Interviewer: This site mixes greasy side chains with charged and polar ones, largely on helices, so a binder has to cover the former without stranding the latter away from water. It belongs to a threonyl/alanyl tRNA synthetase SAD domain-containing protein from Bacteroidales.

The target sequence is: METNIEINKPSPKFQDVSIAPMHTCEHIINRTMINLFGCGRSVSAHIEKKKSKLDYALESAPTEEDVKRLEETVNAVIAQGLDVSTEFITQEEAQGRFDLKRLPDDASETVRVVKVGNYDECLCLGTHVKNTSEIGTFKVISHDWNEEAKRWRMRFKLVAP

The starting nanobody is: EVQLVESGGRLVRTGGSLRLSCAASGDTKSINLMGWFRQAPGKEREVVAEILIEFDITWHADFVKGRFTISRDNAKNTVYLQMNSLKPEDTAVYYCAARSVGEPNGLLKHWGQGTQVTVSS

Computed backbone of the complex, before any changes:
Amino acid sequence: METNIEINKPSPKFQDVSIAPMHTCEHIINRTMINLFGCGRSVSAHIEKKKSKLDYALESAPTEEDVKRLEETVNAVIAQGLDVSTEFITQEEAQGRFDLKRLPDDASETVRVVKVGNYDECLCLGTHVKNTSEIGTFKVISHDWNEEAKRWRMRFKLVAP
Amino acid sequence: EVQLVESGGRLVRTGGSLRLSCAASGDTKSINLMGWFRQAPGKEREVVAEILIEFDITWHADFVKGRFTISRDNAKNTVYLQMNSLKPEDTAVYYCAARSVGEPNGLLKHWGQGTQVTVSS
């Protein structure tokens, strides 16, 4: 479940600038998971100031080497100092570019697109940094695997630049 | 769809160097990740190095850092593995693998046939 696809007027949580580095990092993590492991974006996200967690639907548990690959690659992307930009487009313009099924029932005719350089592009109403150099260092704290649910939960923090 | 052909594997002496090549053909515009894996007899396949194609972001396993370097020639859809300071424990079949955008299940779906590298004492 993505909590970041919202309407023209985002909730107070999405406007909290103190979590902007975490939100932008979430986008980089999602695209990196897609790029490295071929999965979808997170199915659940809890983004907070000090620690955040993301859940992914995977067919098998990532190995410790997989987690290291993720961590190092996300940080390599952050280190490229990518510009983060936003634009508003109509739902009509978004057709064919984005999955609109996740929009809330009360979504307005316009949706917001967040671009992290040319690395990721998705609908999101949360606050973001202006450049990935503001994120700091991504650090995986812990992770666990639920075999019955085929779900991987990864907890992470950011170490300030 | 996507076809991968490795070349360059051969017998070399300890301390020697070797360069492997992996040529990709077919629907190469959809490839977002390429990498090198190896499998020694009786051992599980292990990742050696990877590259995110669009961004030239590379990753190398610790057991090869400083000795092996993955690189690419975008104009020829070719990925390389430069192998220096070779050791007998590097003896293995080396596989090129790739994943395309939108492929499900998280696994690398496209694999070459492999090229044998043998490092003698």
């Amino acid at each position: 479940m993505e909590t970041n696809i919202e309407i023209n007027k985002p909730s107070p949580k999405f406007q909290d600038v103190s979590i902007a580095p975490m939100h932008t990092c979430e986008h980089i993590i999602n695209r990196t998971m897609i790029n490295l492991f071929g999965c979808g974006r997170s199915v659940s996200a809890h983004i907070e100031k000090k620690k955040s967690k993301l859940d992914y639907a995977l067919e098998s548990a990532p190995t410790e080497e997989d987690v290291k690959r993720l961590e190092e690659t996300v940080n390599a992307v952050i280190a490229q100092g990518l510009d983060v930009s936003t634009e508003f487009i109509t739902q009509e313009e978004a057709q064919g570019r984005f999955d609109l099924k996740r929009l809330p029932d009360d979504a307005s005719e316009t949706v917001r697109v967040v671009k992290v350089g040319n690395y990721d592009e998705c609908l999101c109403l949360g606050t973001h940094v202006k450049n990935t150099s503001e994120i700091g260092t991504f650090k995986v704290i812990s992770h666990d695997w639920n075999e019955e649910a085929k779900r991987w939960r990864m907890r992470f923090k950011l170490v300030a630049p | 769809e996507v076809q991968l052909v490795e070349s360059g594997g051969r017998l070399v002496r300890t301390g020697g160097s070797l360069r492997l090549s992996c040529a990709a053909s077919g629907d190469t515009k959809s490839i977002n990740l390429m990498g090198w894996f190896r499998q020694a007899p009786g051992k599980e396949r292990e990742v050696v190095a990877e590259i995110l194609i669009e961004f030239d972001i590379t990753w190398h396993a610790d057991f090869v850092k400083g000795r092996f370097t993955i690189s690419r020639d975008n104009a020829k859809n070719t990925v390389y593995l430069q192998m220096n300071s070779l050791k007998p424990e590097d003896t293995a079949v080396y596989y090129c693998a790739a994943r395309s955008v939108g492929e499900p299940n998280g696994l690398l779906k496209h694999w070459g046939q492999g090229t044998q590298v043998t490092v003698s004492s």

Numbering runs sequentially along each chain, not by an antibody scheme. How do the two meet?

Designer: All structures and outcomes here are computed predictions, not measurements. In the binder's CDR1, Asn32 and Leu33 meet target Asn35 and Leu36. CDR2 spreads across a surface that includes target Arg69, Val77 and Tyr119, while Arg99 in CDR3 reaches the backbone of target Asn35. Framework residues add packing and salt bridges.

Interviewer: What does changing binder Asn105 to Ser do in CDR3?

Designer: It is predicted to be neutral. Asn105 only grazes target Gly38 and Glu59, whereas serine rests against target Gly38 and Cys39 and makes a backbone-to-backbone hydrogen bond with that glycine. The closer contact brings no clear advantage, so asparagine stays.

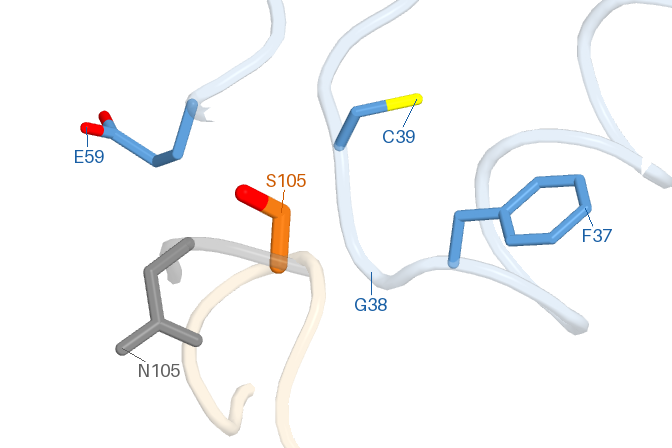
Binder Asn105 to Ser near target Gly38, Cys39 and Glu59, with the old side chain gray, the new one orange and target residues blue. These views use one predicted model apiece and draw its polar contacts as dashes; the text goes by what most predictions agree on, which may be fewer bonds.

Interviewer: And binder Glu50 to Pro, in CDR2?

Designer: The modelled interface deteriorates sharply. Glu50 forms a salt bridge with target Arg69, and the proline design has no reliable placement on the target. Losing the charge pair is a likely cause, and proline may also distort the backbone.

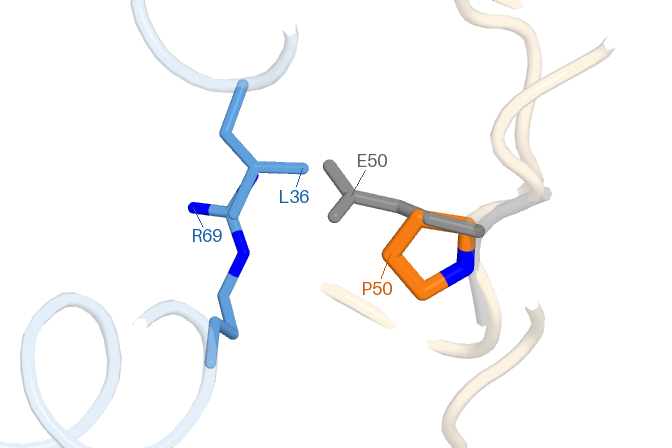
Binder Glu50 to Pro, laid onto the earlier design's pose, with target Leu36 and Arg69.

Interviewer: How does binder Ile57 to Gly fare, also in CDR2?

Designer: It is far inferior by the score. Ile57 lies against Ala76, Val77 and Gln80 on a target helix. The new binding arrangement is uncertain, but glycine has no side chain and would presumably leave that largely nonpolar patch uncovered.

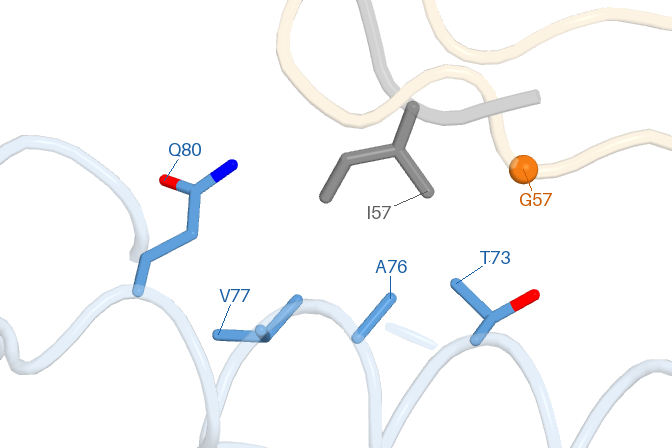
Binder Ile57 to Gly beside target Ala76, Val77 and Gln80.

Interviewer: What about binder Arg99 to Glu in CDR3?

Designer: That is predicted to destabilize the complex greatly. Arginine donates a hydrogen bond to the backbone of target Asn35 and leans on target Leu36. A charged glutamate cannot donate that bond and is shorter, which may explain why this design cannot be placed with confidence.

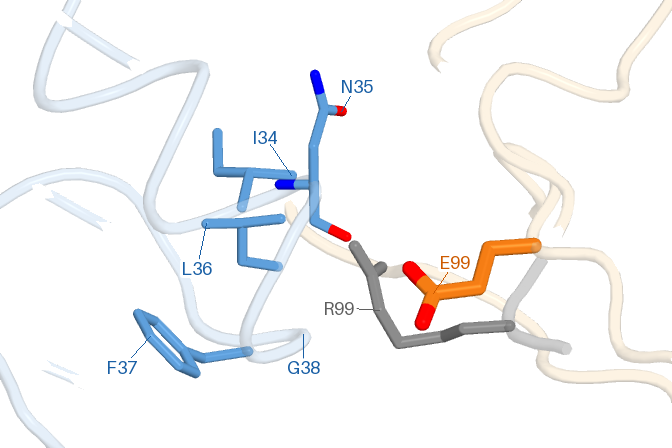
Binder Arg99 to Glu with target Asn35, Leu36 and Phe37.

Interviewer: Suppose the substitution is binder Ile57 to Leu?

Designer: The modelled interface holds about level. Leucine keeps the contact with target Ala76, though not those with Val77 and Gln80. Set beside the glycine result, this suggests that nonpolar bulk matters here more than exact shape. Isoleucine is retained.

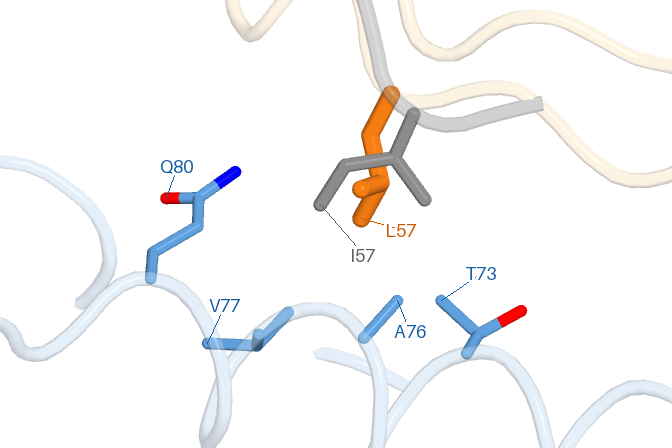
Binder Ile57 to Leu beside target Ala76, Val77 and Gln80.

Interviewer: What follows from binder Leu52 to Gly in CDR2?

Designer: It is predicted to be strongly deleterious. Leu52 sits against target Asn35, and without its side chain no dependable pose emerges. Removing it probably leaves a gap, and glycine may loosen the loop as well.

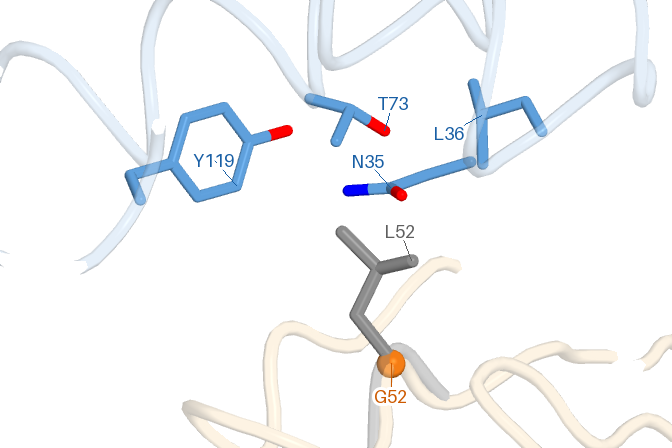
Binder Leu52 to Gly, superimposed on the earlier design's pose, with target Asn35, Leu36 and Tyr119.

Interviewer: And binder Asn105 to Ile?

Designer: This design is inferior by the score. Asparagine's light contacts with target Gly38 and Glu59 give way to an uncertain pose. Since serine is tolerated, the position may suit a small polar residue better than a branched, greasy one.

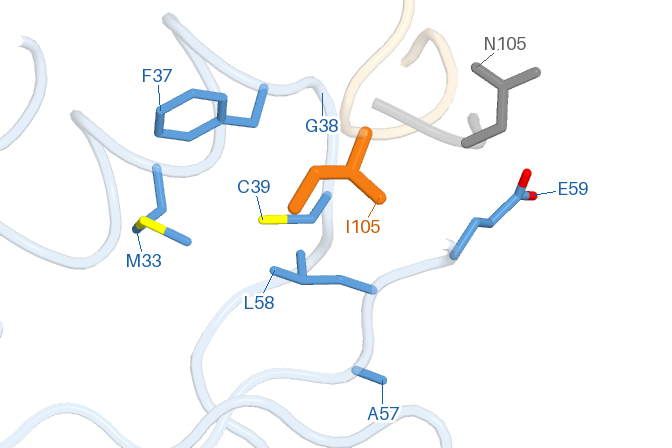
Binder Asn105 to Ile, laid onto the earlier design's pose, near target Gly38, Cys39 and Glu59.

Interviewer: How about binder Leu52 to Ile?

Designer: The modelled interface deteriorates, though less than with glycine. The pose is too doubtful to say what replaces leucine's contact with target Asn35. Isoleucine is the same size but branches nearer the backbone, so shape seems to count here along with bulk.

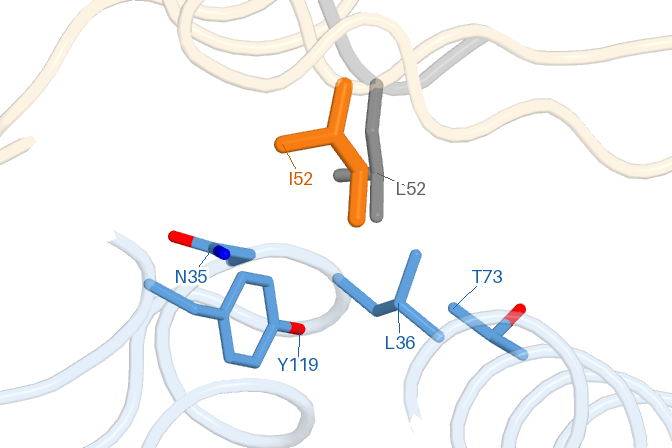
Binder Leu52 to Ile with target Asn35, Leu36 and Tyr119.

Interviewer: In CDR1, what happens with binder Leu33 to His?

Designer: It is predicted to destabilize the complex severely. Leu33 makes a nonpolar contact with target Leu36, while the histidine design has no trustworthy orientation. A flat, polar ring is plausibly a poor replacement where two leucines meet.

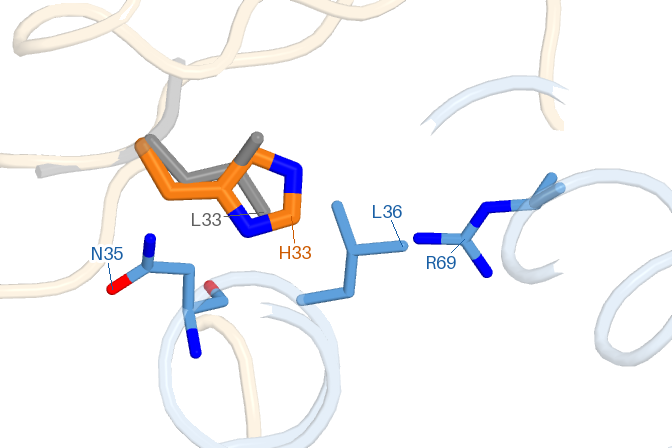
Binder Leu33 to His, overlaid on the earlier design's pose, with target Asn35, Leu36 and Arg69.

Interviewer: What does binder Glu50 to Trp give?

Designer: A design far inferior by the score, with no convincing placement. Like proline, tryptophan gives up the salt bridge to target Arg69, and its large ring may also crowd the interface. The starting nanobody remains the best design so far.

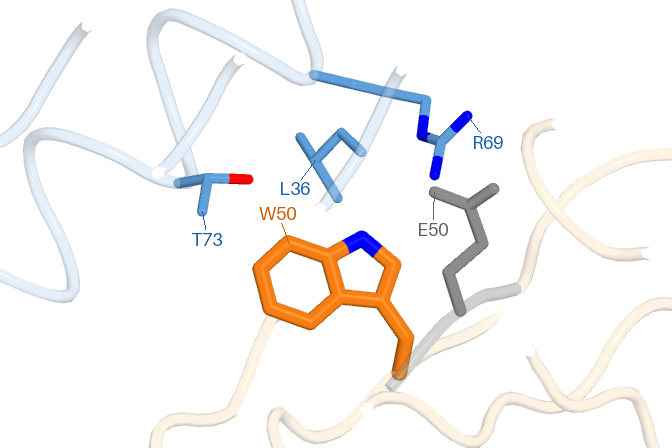
Binder Glu50 to Trp with target Leu36, Arg69 and Thr73.

Interviewer: And binder Pro104 to Lys, in CDR3?

Designer: The modelled interface improves, making this the best design so far. Proline and lysine both just brush target Gly38, so the contacts do not explain the gain. Releasing proline's restraint on the loop is one possibility. Lys104 is carried forward.

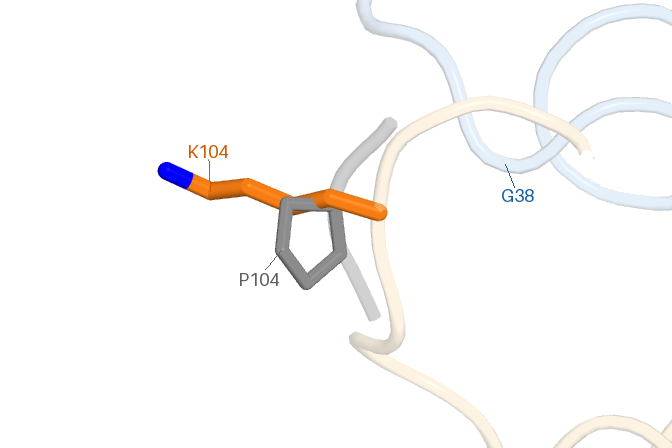
Binder Pro104 to Lys near target Gly38.

Interviewer: With Lys104 in place, how does binder Glu50 to Trp fare?

Designer: It is again predicted to be strongly deleterious. Glutamate still pairs with target Arg69 in the best design so far, and tryptophan again leaves the pose unresolved. The CDR3 substitution apparently cannot make up for that loss, so Glu50 stays.

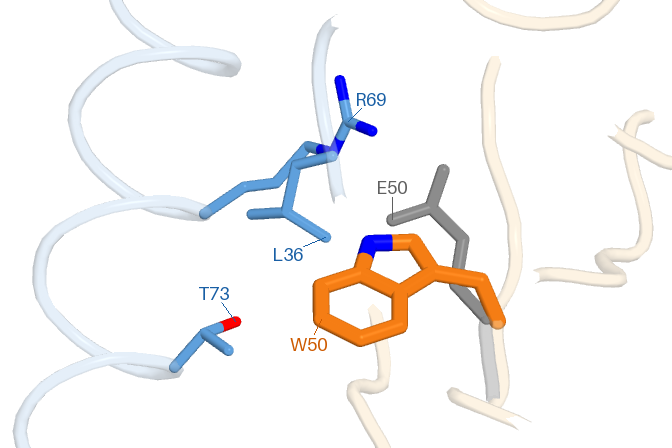
Binder Glu50 to Trp, laid onto the earlier design's pose, beside target Leu36, Arg69 and Thr73.

Interviewer: What about binder Phe55 to Leu in CDR2?

Designer: It is predicted to stabilize the complex greatly. Phenylalanine lies against target Asn118 and Tyr119. Leucine keeps Tyr119 and trades Asn118 for target Val77, Gln80 and Leu82, suggesting that it settles into a mostly nonpolar patch that the rigid ring fits less well.

Elsewhere, binder Val47 regains contact with target Arg69, and binder Ile57 with target Ala76. Hydrogen bonds are lost between binder Arg99 and the backbone of target Leu36, and between the backbones of binder Gly106 and target Phe37. The whole binder may therefore shift a little. Leu55 joins Lys104 in the best design so far.

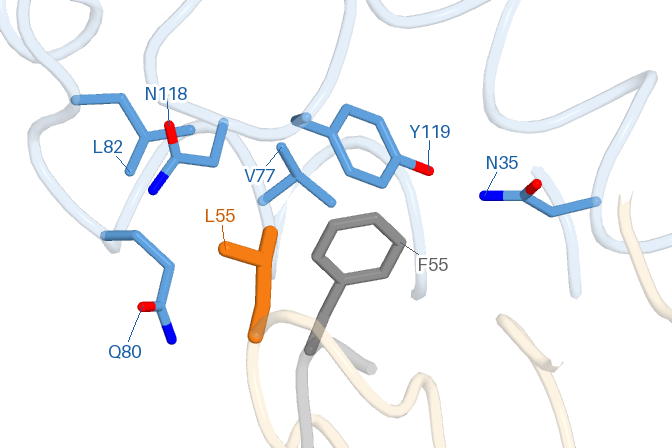
Binder Phe55 to Leu among target Val77, Gln80, Leu82, Asn118 and Tyr119.

Interviewer: What is the effect of binder Glu103 to Ser in CDR3?

Designer: The prediction is neutral. Neither residue has a lasting contact with the target, which fits that result. Binder Glu54 picks up a hydrogen bond to target Asn118 without a clear overall benefit, and the substitution is not kept.

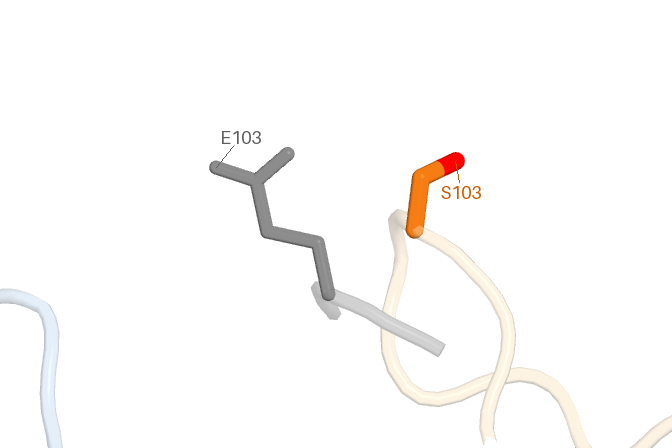
Binder Glu103 to Ser, with no target residue close enough to be drawn.

Interviewer: And binder Met34 to Val, in CDR1?

Designer: That is predicted to be deleterious, so methionine stays. Neither side chain steadily touches the target, leaving the result unexplained by contacts. This position usually points into a nanobody's core, so a shorter, branched residue might alter how the loop is supported.

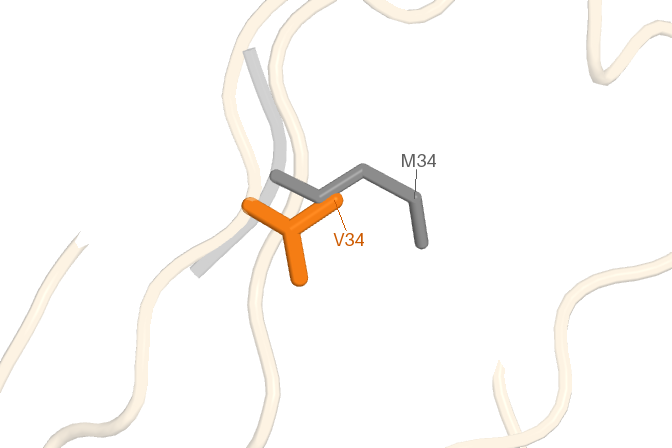
Binder Met34 to Val, with no target residue near enough to show.

Interviewer: How does binder Leu55 to Val compare?

Designer: The modelled interface deteriorates steeply. Valine keeps target Tyr119 and makes a backbone hydrogen bond to target Gln80, but loses leucine's packing against Val77, Gln80 and Leu82. Binder Leu33 and Val47 also lose their respective contacts with target Leu36 and Arg69, and binder Trp59 loses its hydrogen bond to target Glu72. Valine is probably too short to fill the patch, so leucine stays.

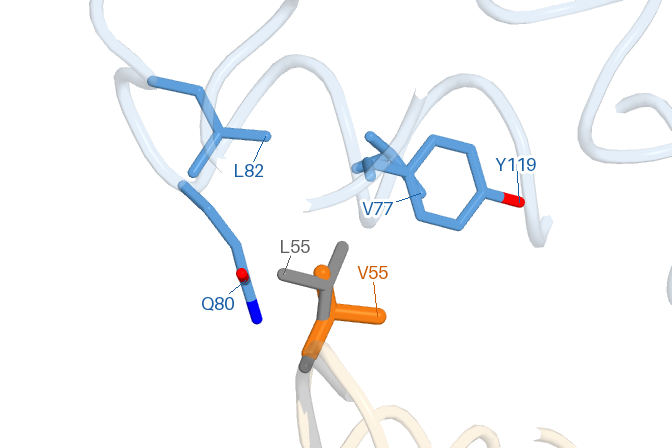
Binder Leu55 to Val among target Val77, Gln80, Leu82 and Tyr119.

Interviewer: Which design comes out best overall?

Designer: The one combining binder Pro104 to Lys and Phe55 to Leu. It is far superior to the start by the score, although its interface is predicted with only moderate confidence.

Its sequence is: EVQLVESGGRLVRTGGSLRLSCAASGDTKSINLMGWFRQAPGKEREVVAEILIELDITWHADFVKGRFTISRDNAKNTVYLQMNSLKPEDTAVYYCAARSVGEKNGLLKHWGQGTQVTVSS

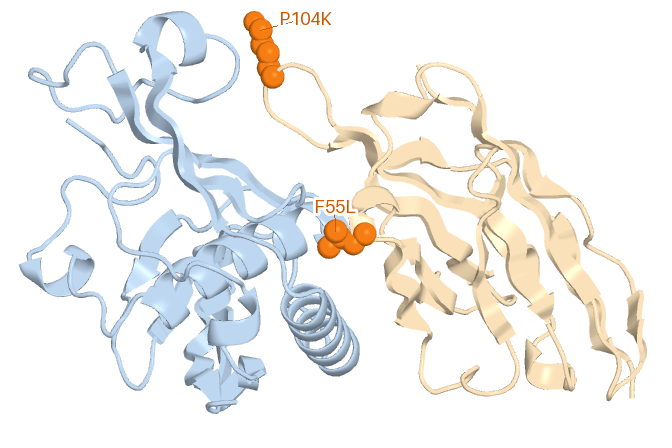
The whole final complex, with the target pale blue, the binder pale orange and the substituted binder side chains, Leu55 and Lys104, as orange spheres.

Interviewer: What does this target want from a binder?

Designer: The predictions favor well-fitted aliphatic side chains flanked by matched polar groups. On the binder, that means leucine at 55 against target Val77, Gln80, Leu82 and Tyr119, with isoleucine or leucine at 57 over target Ala76. Leucine is also preferred at binder 52 and 33, facing target Asn35 and Leu36 respectively.

They favor an acid at binder 50 opposite target Arg69, and arginine at binder 99 as a donor to the backbone of target Asn35. Lysine is preferred to proline at binder 104, for unclear reasons. Binder Trp59 and Lys65 engage target Glu72, and binder Asp62 pairs with target Lys68, but no substitution tests these, and both charged binder residues also lie near like charges.

The predictions disfavor stripping binder 52 or 57 to glycine, branching near the backbone at 52, 55, 34 or 105, placing histidine at 33, removing the charge at 50 or reversing it at 99. An extra hydrogen bond does not by itself ensure a predicted gain, and the largest improvement comes with a side chain whose length and shape appear to match the target's nonpolar patch.